Scientist: The target is a DUF1934 domain-containing protein from Clostridiaceae, and the site lies mainly along its beta strands.

The target sequence is: MSTLKAKKIIDTIDKGIELNPTTIEFKHTEKLIVDGAFEEVETIKALKVLIYLEDSSNKIVIDSKTQGTSYSTDKYKMIANKDADIEINPKEAIEFKCLEGHMKVTATYPIQIENTICGYMCDLERVD

The starting nanobody is: EVQLLESGGGEVQPGGSLRLSCAASGFTFSSYYMSWYRQAPGKQREWVSTILDDGIPFYAESVKGRFTISRDNAKNTLYLQMSSLRAEDTAVYYCARNPPGTVYSKYNGRNVWGQGTLVTVKP

A model of the two together, with the target as the first chain:
């Protein structure tokens, strides 16, 4: 059962997602025992999330003598609600397509209050 | 108690159409992904279609372009409009409530199931 503080955070995350939701779709594979043998079972997941570009002053380090370029990196973040149940350390990387591009989840952080998972925050990398 | 009640099955000729309905009760229908599955005699139950809580549909390749899933959240009802029916579509059709975040899983033991409605496409 959620505490009052945890419930407030859960509601805040849900409200944030509803302001600008994105539906992502990805594959998840489980190993299950079927008829006494391991089988890999494919599951398709779809989650409503908030994707945003982290507002940062991109630090460009330019060595005018030895290097021709430094590039800002796009640093996309994703927030999902408590029901997303995103695996923290998946054996297969989570990848999906959205309007911002083809994305890969590089890190997942559960948002917890007093042992209650309130949601998930993920680092995203655009891949091409 | 969660209940899913299918209706609308029957006999049709090849190329015909049917509309299946699933009345849901005992849970907040608008918060769940909902699916149709089917099971032909002697075969395993197979996924047909899923609709997300916001209406985004997904289809098995075998039915894409012929079947349309829809929902009416105000009436707590899931629908499957079937067109261009073929003999291969003969099966018991099941309404299902999906686990959170899941479009489909090959091993679907975590779904909540209805009792099924029979669709027969005569050869």
């Amino acid at each position: 059962m959620s505490t009052l503080k945890a419930k407030k955070i859960i509601d805040t995350i849900d409200k944030g997602i509803e302001l600008n939701p994105t539906t992502i779709e990805f594959k998840h594979t489980e190993k299950l025992i079927v008829d006494g043998a391991f089988e890999e079972v494919e599951t398709i997941k779809a989650l409503k999330v908030l994707i945003y570009l982290e507002d940062s002053s991109n630090k460009i380090v330019i060595d005018s003598k030895t290097q021709g370029t430094s590039y800002s990196t796009d640093k996309y973040k994703m927030i999902a609600n408590k029901d997303a149940d995103i695996e923290i350390n998946p054996k297969e990387a989570i990848e999906f397509k959205c309007l911002e591009g083809h994305m890969k989840v590089t890190a997942t952080y559960p948002i917890q209050i007093e042992n209650t998972i309130c949601g998930y925050m993920c680092d995203l990398e655009r891949v091409d | 108690e969660v209940q899913l009640l299918e209706s609308g099955g029957g006999e049709v000729q090849p190329g015909g159409s049917l509309r299946l309905s699933c009345a849901a009760s005992g849970f907040t229908f608008s918060s769940y992904y909902m699916s149709w599955y089917r099971q032909a005699p002697g075969k395993q139950r197979e996924w047909v279609s899923t609709i997300l809580d916001d209406g985004i549909p997904f289809y098995a390749e075998s039915v894409k372009g012929r079947f349309t899933i829809s929902r009416d959240n105000a009436k707590n009802t899931l629908y499957l409009q079937m067109s261009s029916l073929r003999a291969e579509d003969t099966a018991v059709y099941y309404c299902a409530r999906n686990p959170p975040g899941t479009v489909y899983s090959k091993y679907n033991g975590r779904n909540v199931w209805g009792q099924g409605t029979l669709v027969t496409v005569k050869p």

How do they meet?

Colleague: The binder's CDR3 pairs backbone to backbone with target residues Glu42 through Ala46, with CDR1 and CDR2 alongside. Numbering is sequential along each chain. All structures and outcomes here are computed predictions, not laboratory measurements. Each step is compared with the parent, the best design so far.

Scientist: What does S105Y do in CDR3, where the binder's serine touches and hydrogen-bonds to target Thr43?

Colleague: It is computed to be strongly unfavorable, and no reliable binding mode emerges. Tyrosine may be too bulky beside the paired strand.

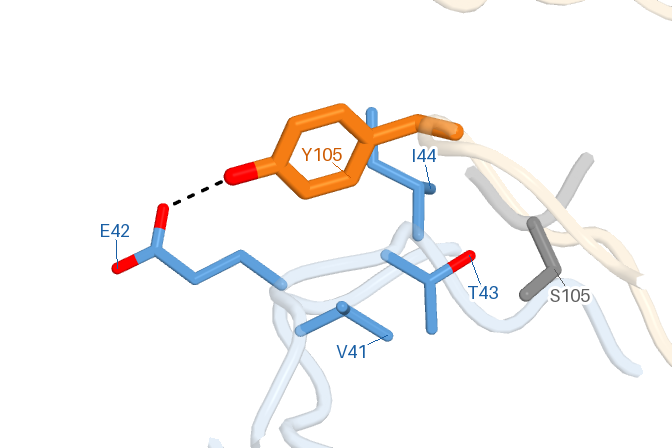
S105Y is shown with the old side chain gray, the new one orange and target Val41 through Ile44 blue. In every panel, a dashed line is a polar contact in that particular model; the text follows the consensus of the predictions, so the two can differ.

Scientist: And F58S/G101I/K106H? The binder's Phe58, in CDR2, rests on target Glu25 and Ala46, while its Gly101 and Lys106, in CDR3, pair with the target backbone at Ala46 and Glu42.

Colleague: Together they are computed to be very unfavorable. The complex is too uncertain to read, so no single substitution can be blamed.

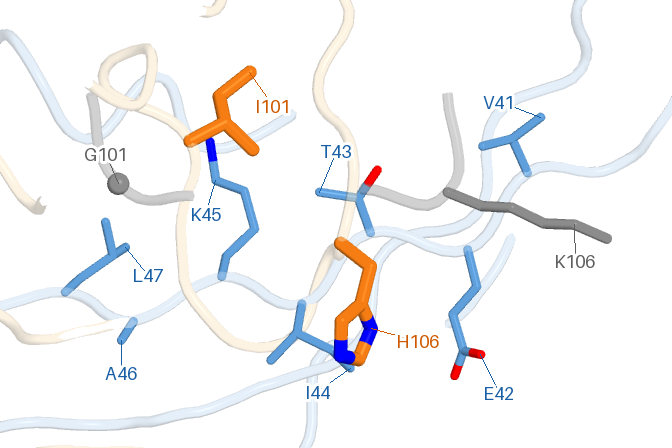
G101I and K106H are overlaid on the parent's pose beside target Val41 through Leu47.

Scientist: What about I56Q, at a CDR2 isoleucine that lies against target Thr23?

Colleague: That is computed to be neutral, so the parent stays. Glutamine only grazes Thr23, suggesting the isoleucine's contact contributes little.

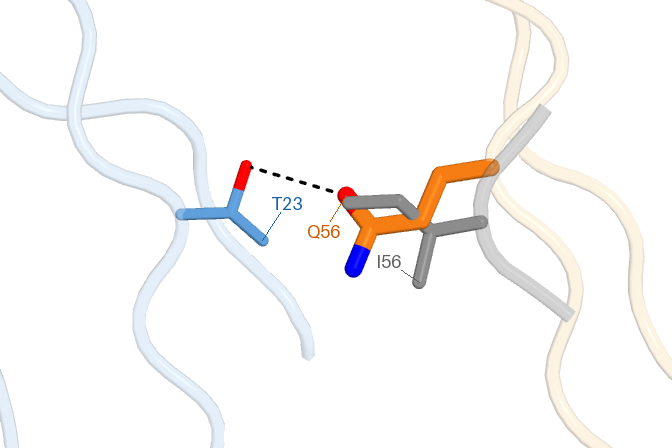
I56Q appears beside target Thr23.

Scientist: Take F58K/T102Y/Y104H. Besides Phe58, it replaces CDR3's Thr102, which touches target Thr43, and Tyr104, which packs and pairs backbones with target Ile44.

Colleague: The computed result is essentially unchanged, and the set is not kept. Binder Lys58 forms a salt bridge with target Glu25, while the new Tyr102 and His104 hydrogen-bond to target His28 and Thr43, respectively. However, binder Ser105 leaves Thr43 for target Glu30, and binder Ile56 loses its contact. Gains and losses may cancel.

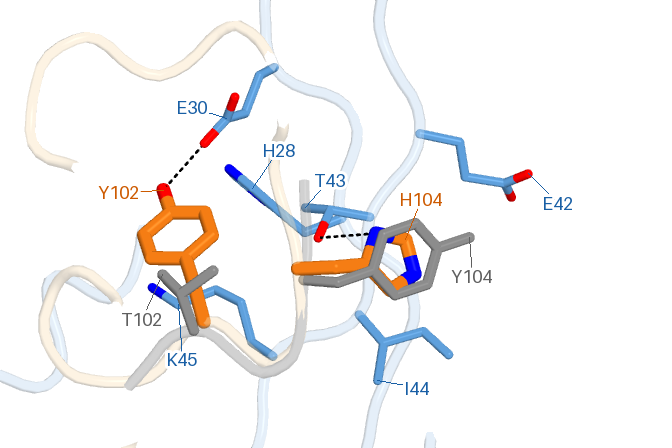
T102Y and Y104H are shown with target His28, Glu30 and Glu42 through Lys45.

Scientist: How does G101Q/S105P/Y107R fare? It changes two strand-contacting CDR3 residues, plus binder Tyr107, which covers target Leu32 and Val41.

Colleague: This step is computed to be highly unfavorable, leaving the binder without a dependable placement. Proline could distort the paired backbone, and arginine may suit that hydrophobic patch poorly, but neither is isolated.

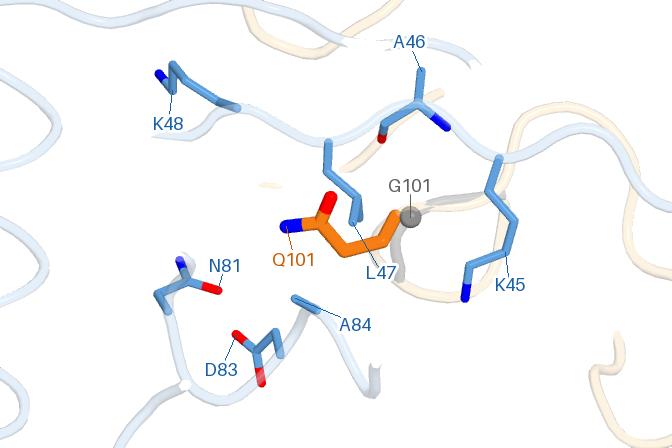
G101Q is overlaid on the parent's pose near target Ala46, Leu47, Asp83 and Ala84.

Scientist: And Y104L alone, replacing the binder tyrosine against target Ile44?

Colleague: By itself it is computed to be strongly unfavorable, with no trustworthy complex. A flat ring may fit along this strand better than branched leucine, consistent with histidine being tolerated in combination.

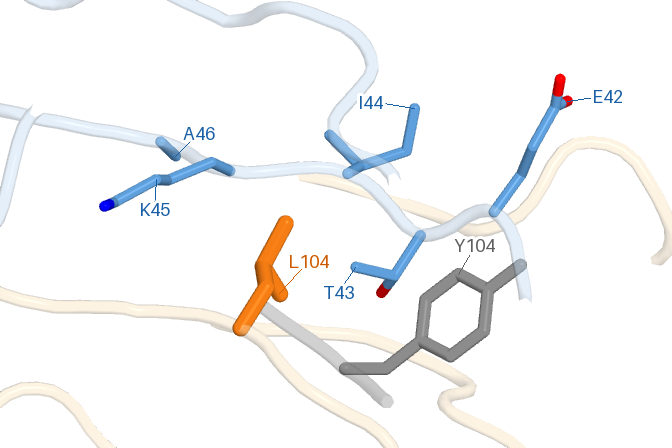
Y104L is drawn beside target Glu42 through Ala46.

Scientist: What happens with D54W? That CDR2 aspartate has no persistent target contact.

Colleague: It is computed to be favorable and becomes the parent. Binder Trp54 hydrogen-bonds to target Thr23 and lies against Thr23, Leu47 and Lys48. The indole offers a broad surface and a hydrogen-bond donor, which probably outweigh the accompanying loss of binder Lys106's backbone bond.

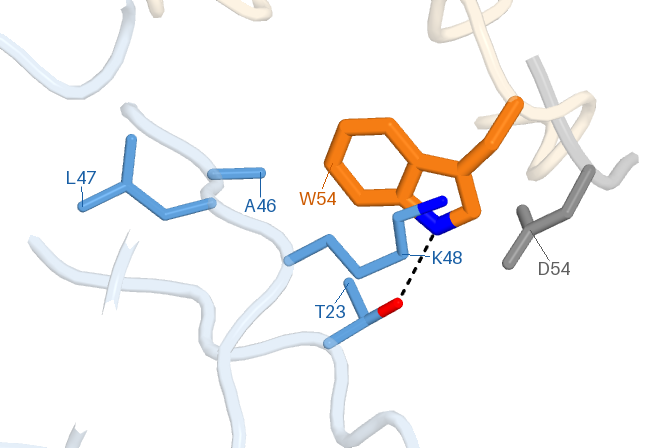
D54W is shown with target Thr23, Ala46, Leu47 and Lys48.

Scientist: On that parent, what does F58Y do to the binder ring touching target Glu25 and Ala46?

Colleague: The prediction is neutral, so phenylalanine stays. Tyrosine's hydroxyl bonds to Glu25, but the Ala46 contact disappears, perhaps an even trade.

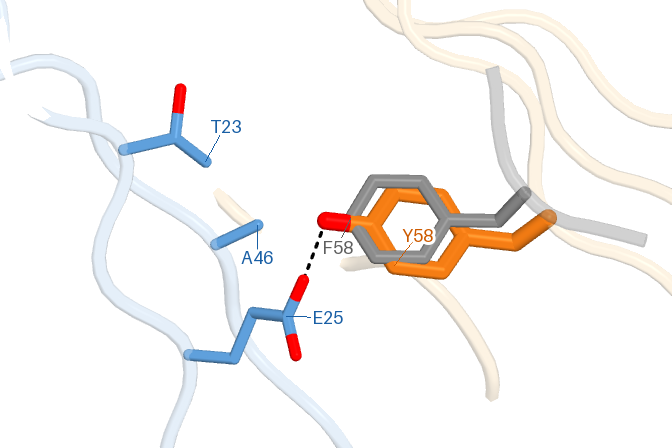
F58Y appears with target Thr23, Glu25 and Ala46.

Scientist: Consider G101Q/Y104L/S105L, at the CDR3 residues meeting target Ala46, Ile44 and Thr43.

Colleague: The trio is computed to be very unfavorable, and its contacts cannot be assigned. Y104L could be enough to explain this, given its earlier result.

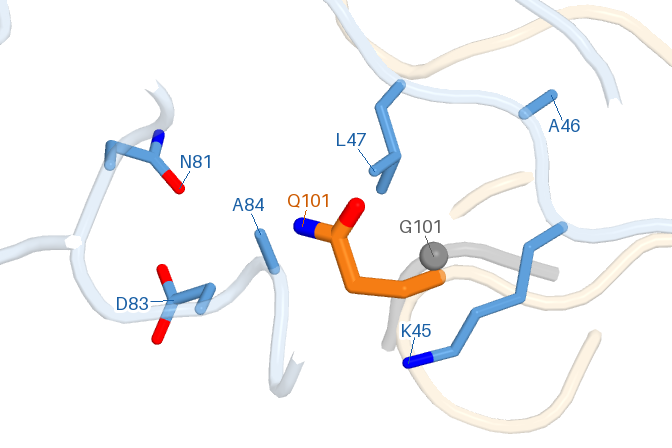
G101Q is drawn near target Ala46, Leu47, Asp83 and Ala84.

Scientist: And S105D/K106L? Binder Ser105 bonds to target Thr43, and the neighboring lysine now only brushes target Glu42.

Colleague: Little changes in the computed outcome, and the parent stands. Binder Asp105 touches Thr43 without the hydrogen bond, while binder Leu106 regains backbone pairing with Glu42. The serine's bond seems dispensable in this setting.

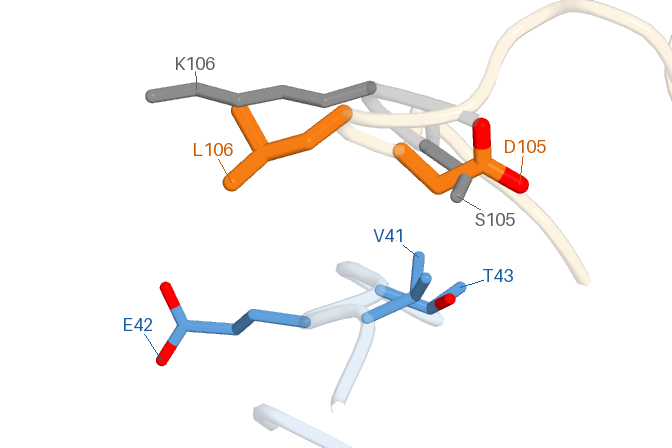
S105D and K106L are shown beside target Val41, Glu42 and Thr43.

Scientist: What of Y33M/W54S/S105Y? Binder Tyr33, in CDR1, touches target Ala46 and bonds to its backbone; the tryptophan and serine bond to target Thr23 and Thr43.

Colleague: That is computed to be unfavorable by a wide margin, with no credible docking. It removes aromatic contacts and repeats S105Y, so several causes are plausible.

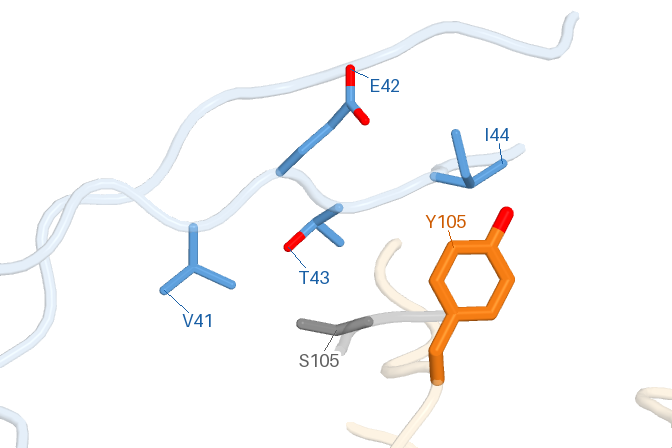
S105Y is overlaid on the parent's pose beside target Val41 through Ile44.

Scientist: How about Y33W/N108D, replacing that same tyrosine on target Ala46 and a CDR3 asparagine with no lasting contact?

Colleague: The pair is computed to be favorable and is carried forward. Binder Trp33 touches Ala46 without the hydrogen bond, and Asp108 still makes no stable contact. The binder's Lys106 regains its backbone bond, while its Leu52 loosens from Ala46. These contacts do not clearly explain the gain, and neither substitution can take sole credit.

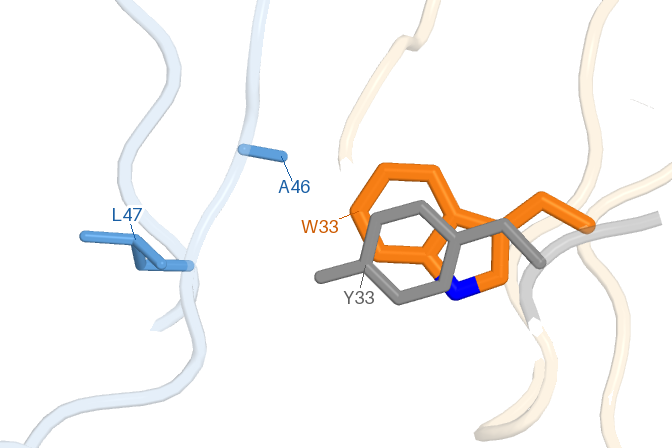
Y33W is shown with target Ala46 and Leu47.

Scientist: What does G101L do, where the binder's glycine pairs with target Ala46?

Colleague: Leucine is computed to be highly unfavorable, and the binder's position becomes uncertain. A bulky nonpolar side chain may fit badly here or disturb the loop's shape.

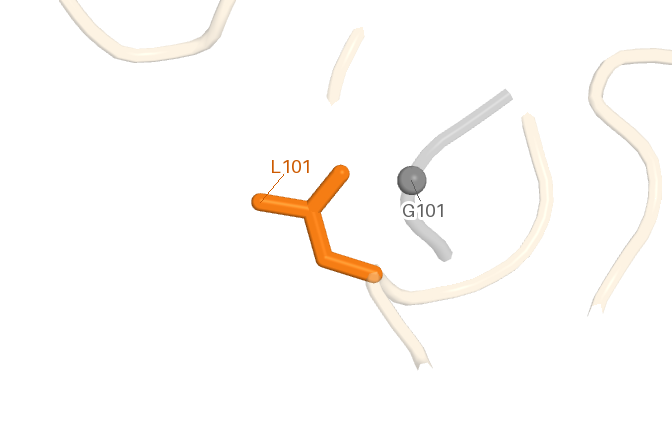
G101L is overlaid on the parent's pose, with no target residue near enough to draw.

Scientist: And I56V/Y104F, at the binder residues against target Thr23 and Ile44?

Colleague: This step is computed to be unfavorable and is dropped. Both positions keep their contacts, but binder Thr102 shifts from target Thr43 to Lys45, binder Val103 leaves target Ala46, and binder Ser105 loses its hydrogen bond. CDR3 may sit less snugly, through either substitution.

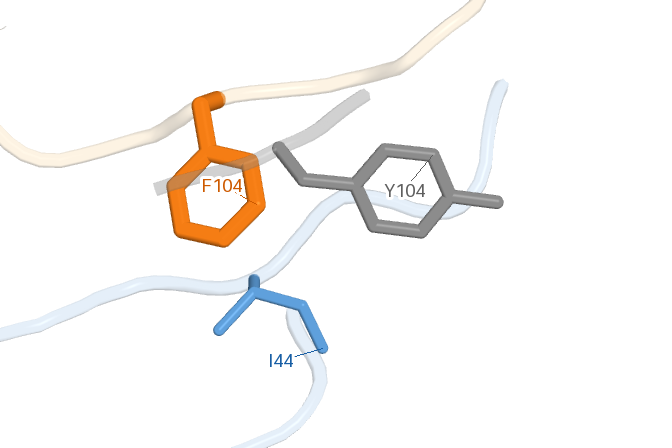
Y104F appears beside target Ile44.

Scientist: Take L52I/F58L/Y107R. CDR2's Leu52 now skims target Thr23 and Ala46, its Phe58 touches target Glu25, and CDR3's Tyr107 covers target Leu32 and Val41.

Colleague: The combination is computed to be strongly unfavorable, without a convincing bound arrangement. Losing aromatic packing at both ends of the interface is one possible cause.

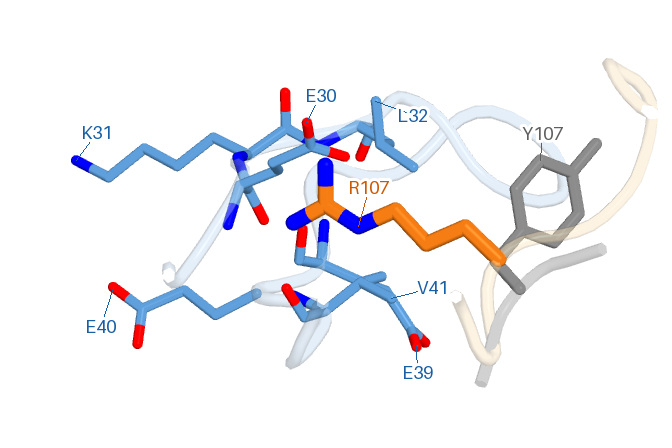
Y107R is overlaid on the parent's pose near target Glu30, Leu32 and Val41.

Scientist: What about W54L, replacing the binder tryptophan on target Thr23, Leu47 and Lys48?

Colleague: It is computed to be very unfavorable, and no interface can be reliably described. Leucine lacks the indole's breadth and donor, so hydrophobicity alone appears insufficient.

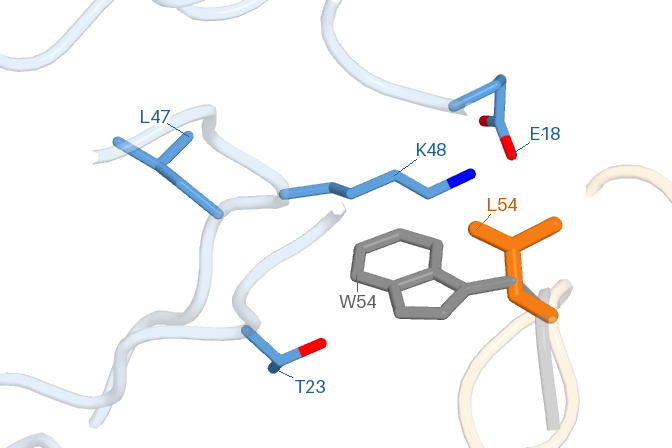
W54L is overlaid on the parent's pose with target Glu18, Thr23, Leu47 and Lys48.

Scientist: And W33Y/F58Y/G101N? The binder's Trp33 and Phe58 touch target Ala46 and Glu25, respectively, and its Gly101 pairs with Ala46.

Colleague: These are computed to be favorable together and are kept. Binder Tyr33 recovers its bond to Ala46, and binder Tyr58 bonds to Glu25. Binder Asn101 preserves the pairing, touches target Leu47 and hydrogen-bonds to the target backbone at Asp83 and Ala84. The binder's Leu52 regains packing, while its Ile56 and Tyr104 lose theirs. Asparagine's short amide plausibly suits those backbone groups, though its contribution is not isolated.

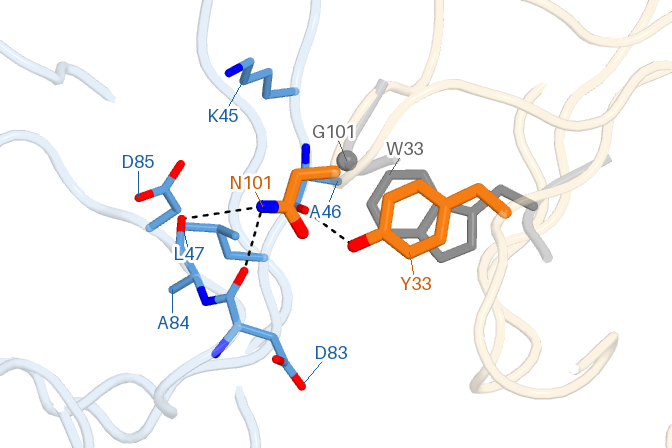
G101N and W33Y are shown with target Lys45 through Leu47 and Asp83 through Asp85.

Scientist: Which design is best overall?

Colleague: That one, which is computed to be far more favorable than the start. It carries D54W/F58Y/G101N/N108D, with position 33 back to tyrosine.

Its sequence is: EVQLLESGGGEVQPGGSLRLSCAASGFTFSSYYMSWYRQAPGKQREWVSTILDWGIPYYAESVKGRFTISRDNAKNTLYLQMSSLRAEDTAVYYCARNPPNTVYSKYDGRNVWGQGTLVTVKP

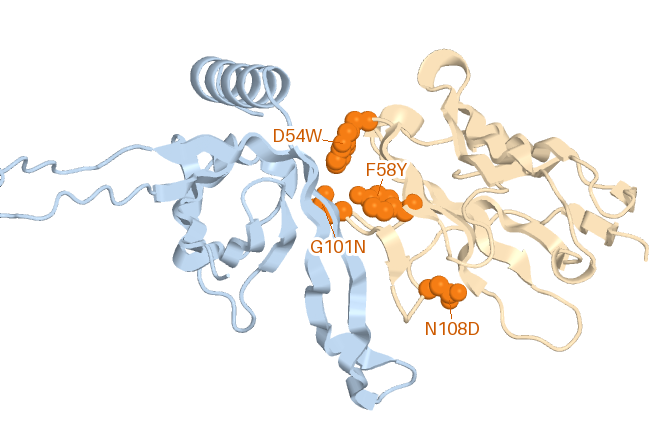
The whole complex shows the target pale blue and the binder pale orange, with side chains that differ from the start as orange spheres.

Scientist: So what does this target want from a binder?

Colleague: The predictions favor a CDR3 that pairs with the target strand from Glu42 to Ala46, through binder positions 101, 103, 104 and 106. Within that loop they favor a ring such as tyrosine at 104 and a small residue at 105. Position 101 accepts glycine or asparagine, and the latter reaches the target's helical Asp83 and Ala84. Binder Tyr107 covers hydrophobic target Leu32, Val34 and Val41, and binder Arg110 forms a salt bridge with target Glu30, though neither is varied alone.

Beside the strand, the predictions favor aromatics that also donate hydrogen bonds. Binder Trp54 has the clearest support, while Tyr33 and Tyr58 fit the pattern but have workable aromatic alternatives. They argue against leucine at binder positions 54, 101 and 104, and against tyrosine at 105. An added hydrogen bond or salt bridge does not guarantee better predicted binding, so each gain should be weighed against the contacts it displaces.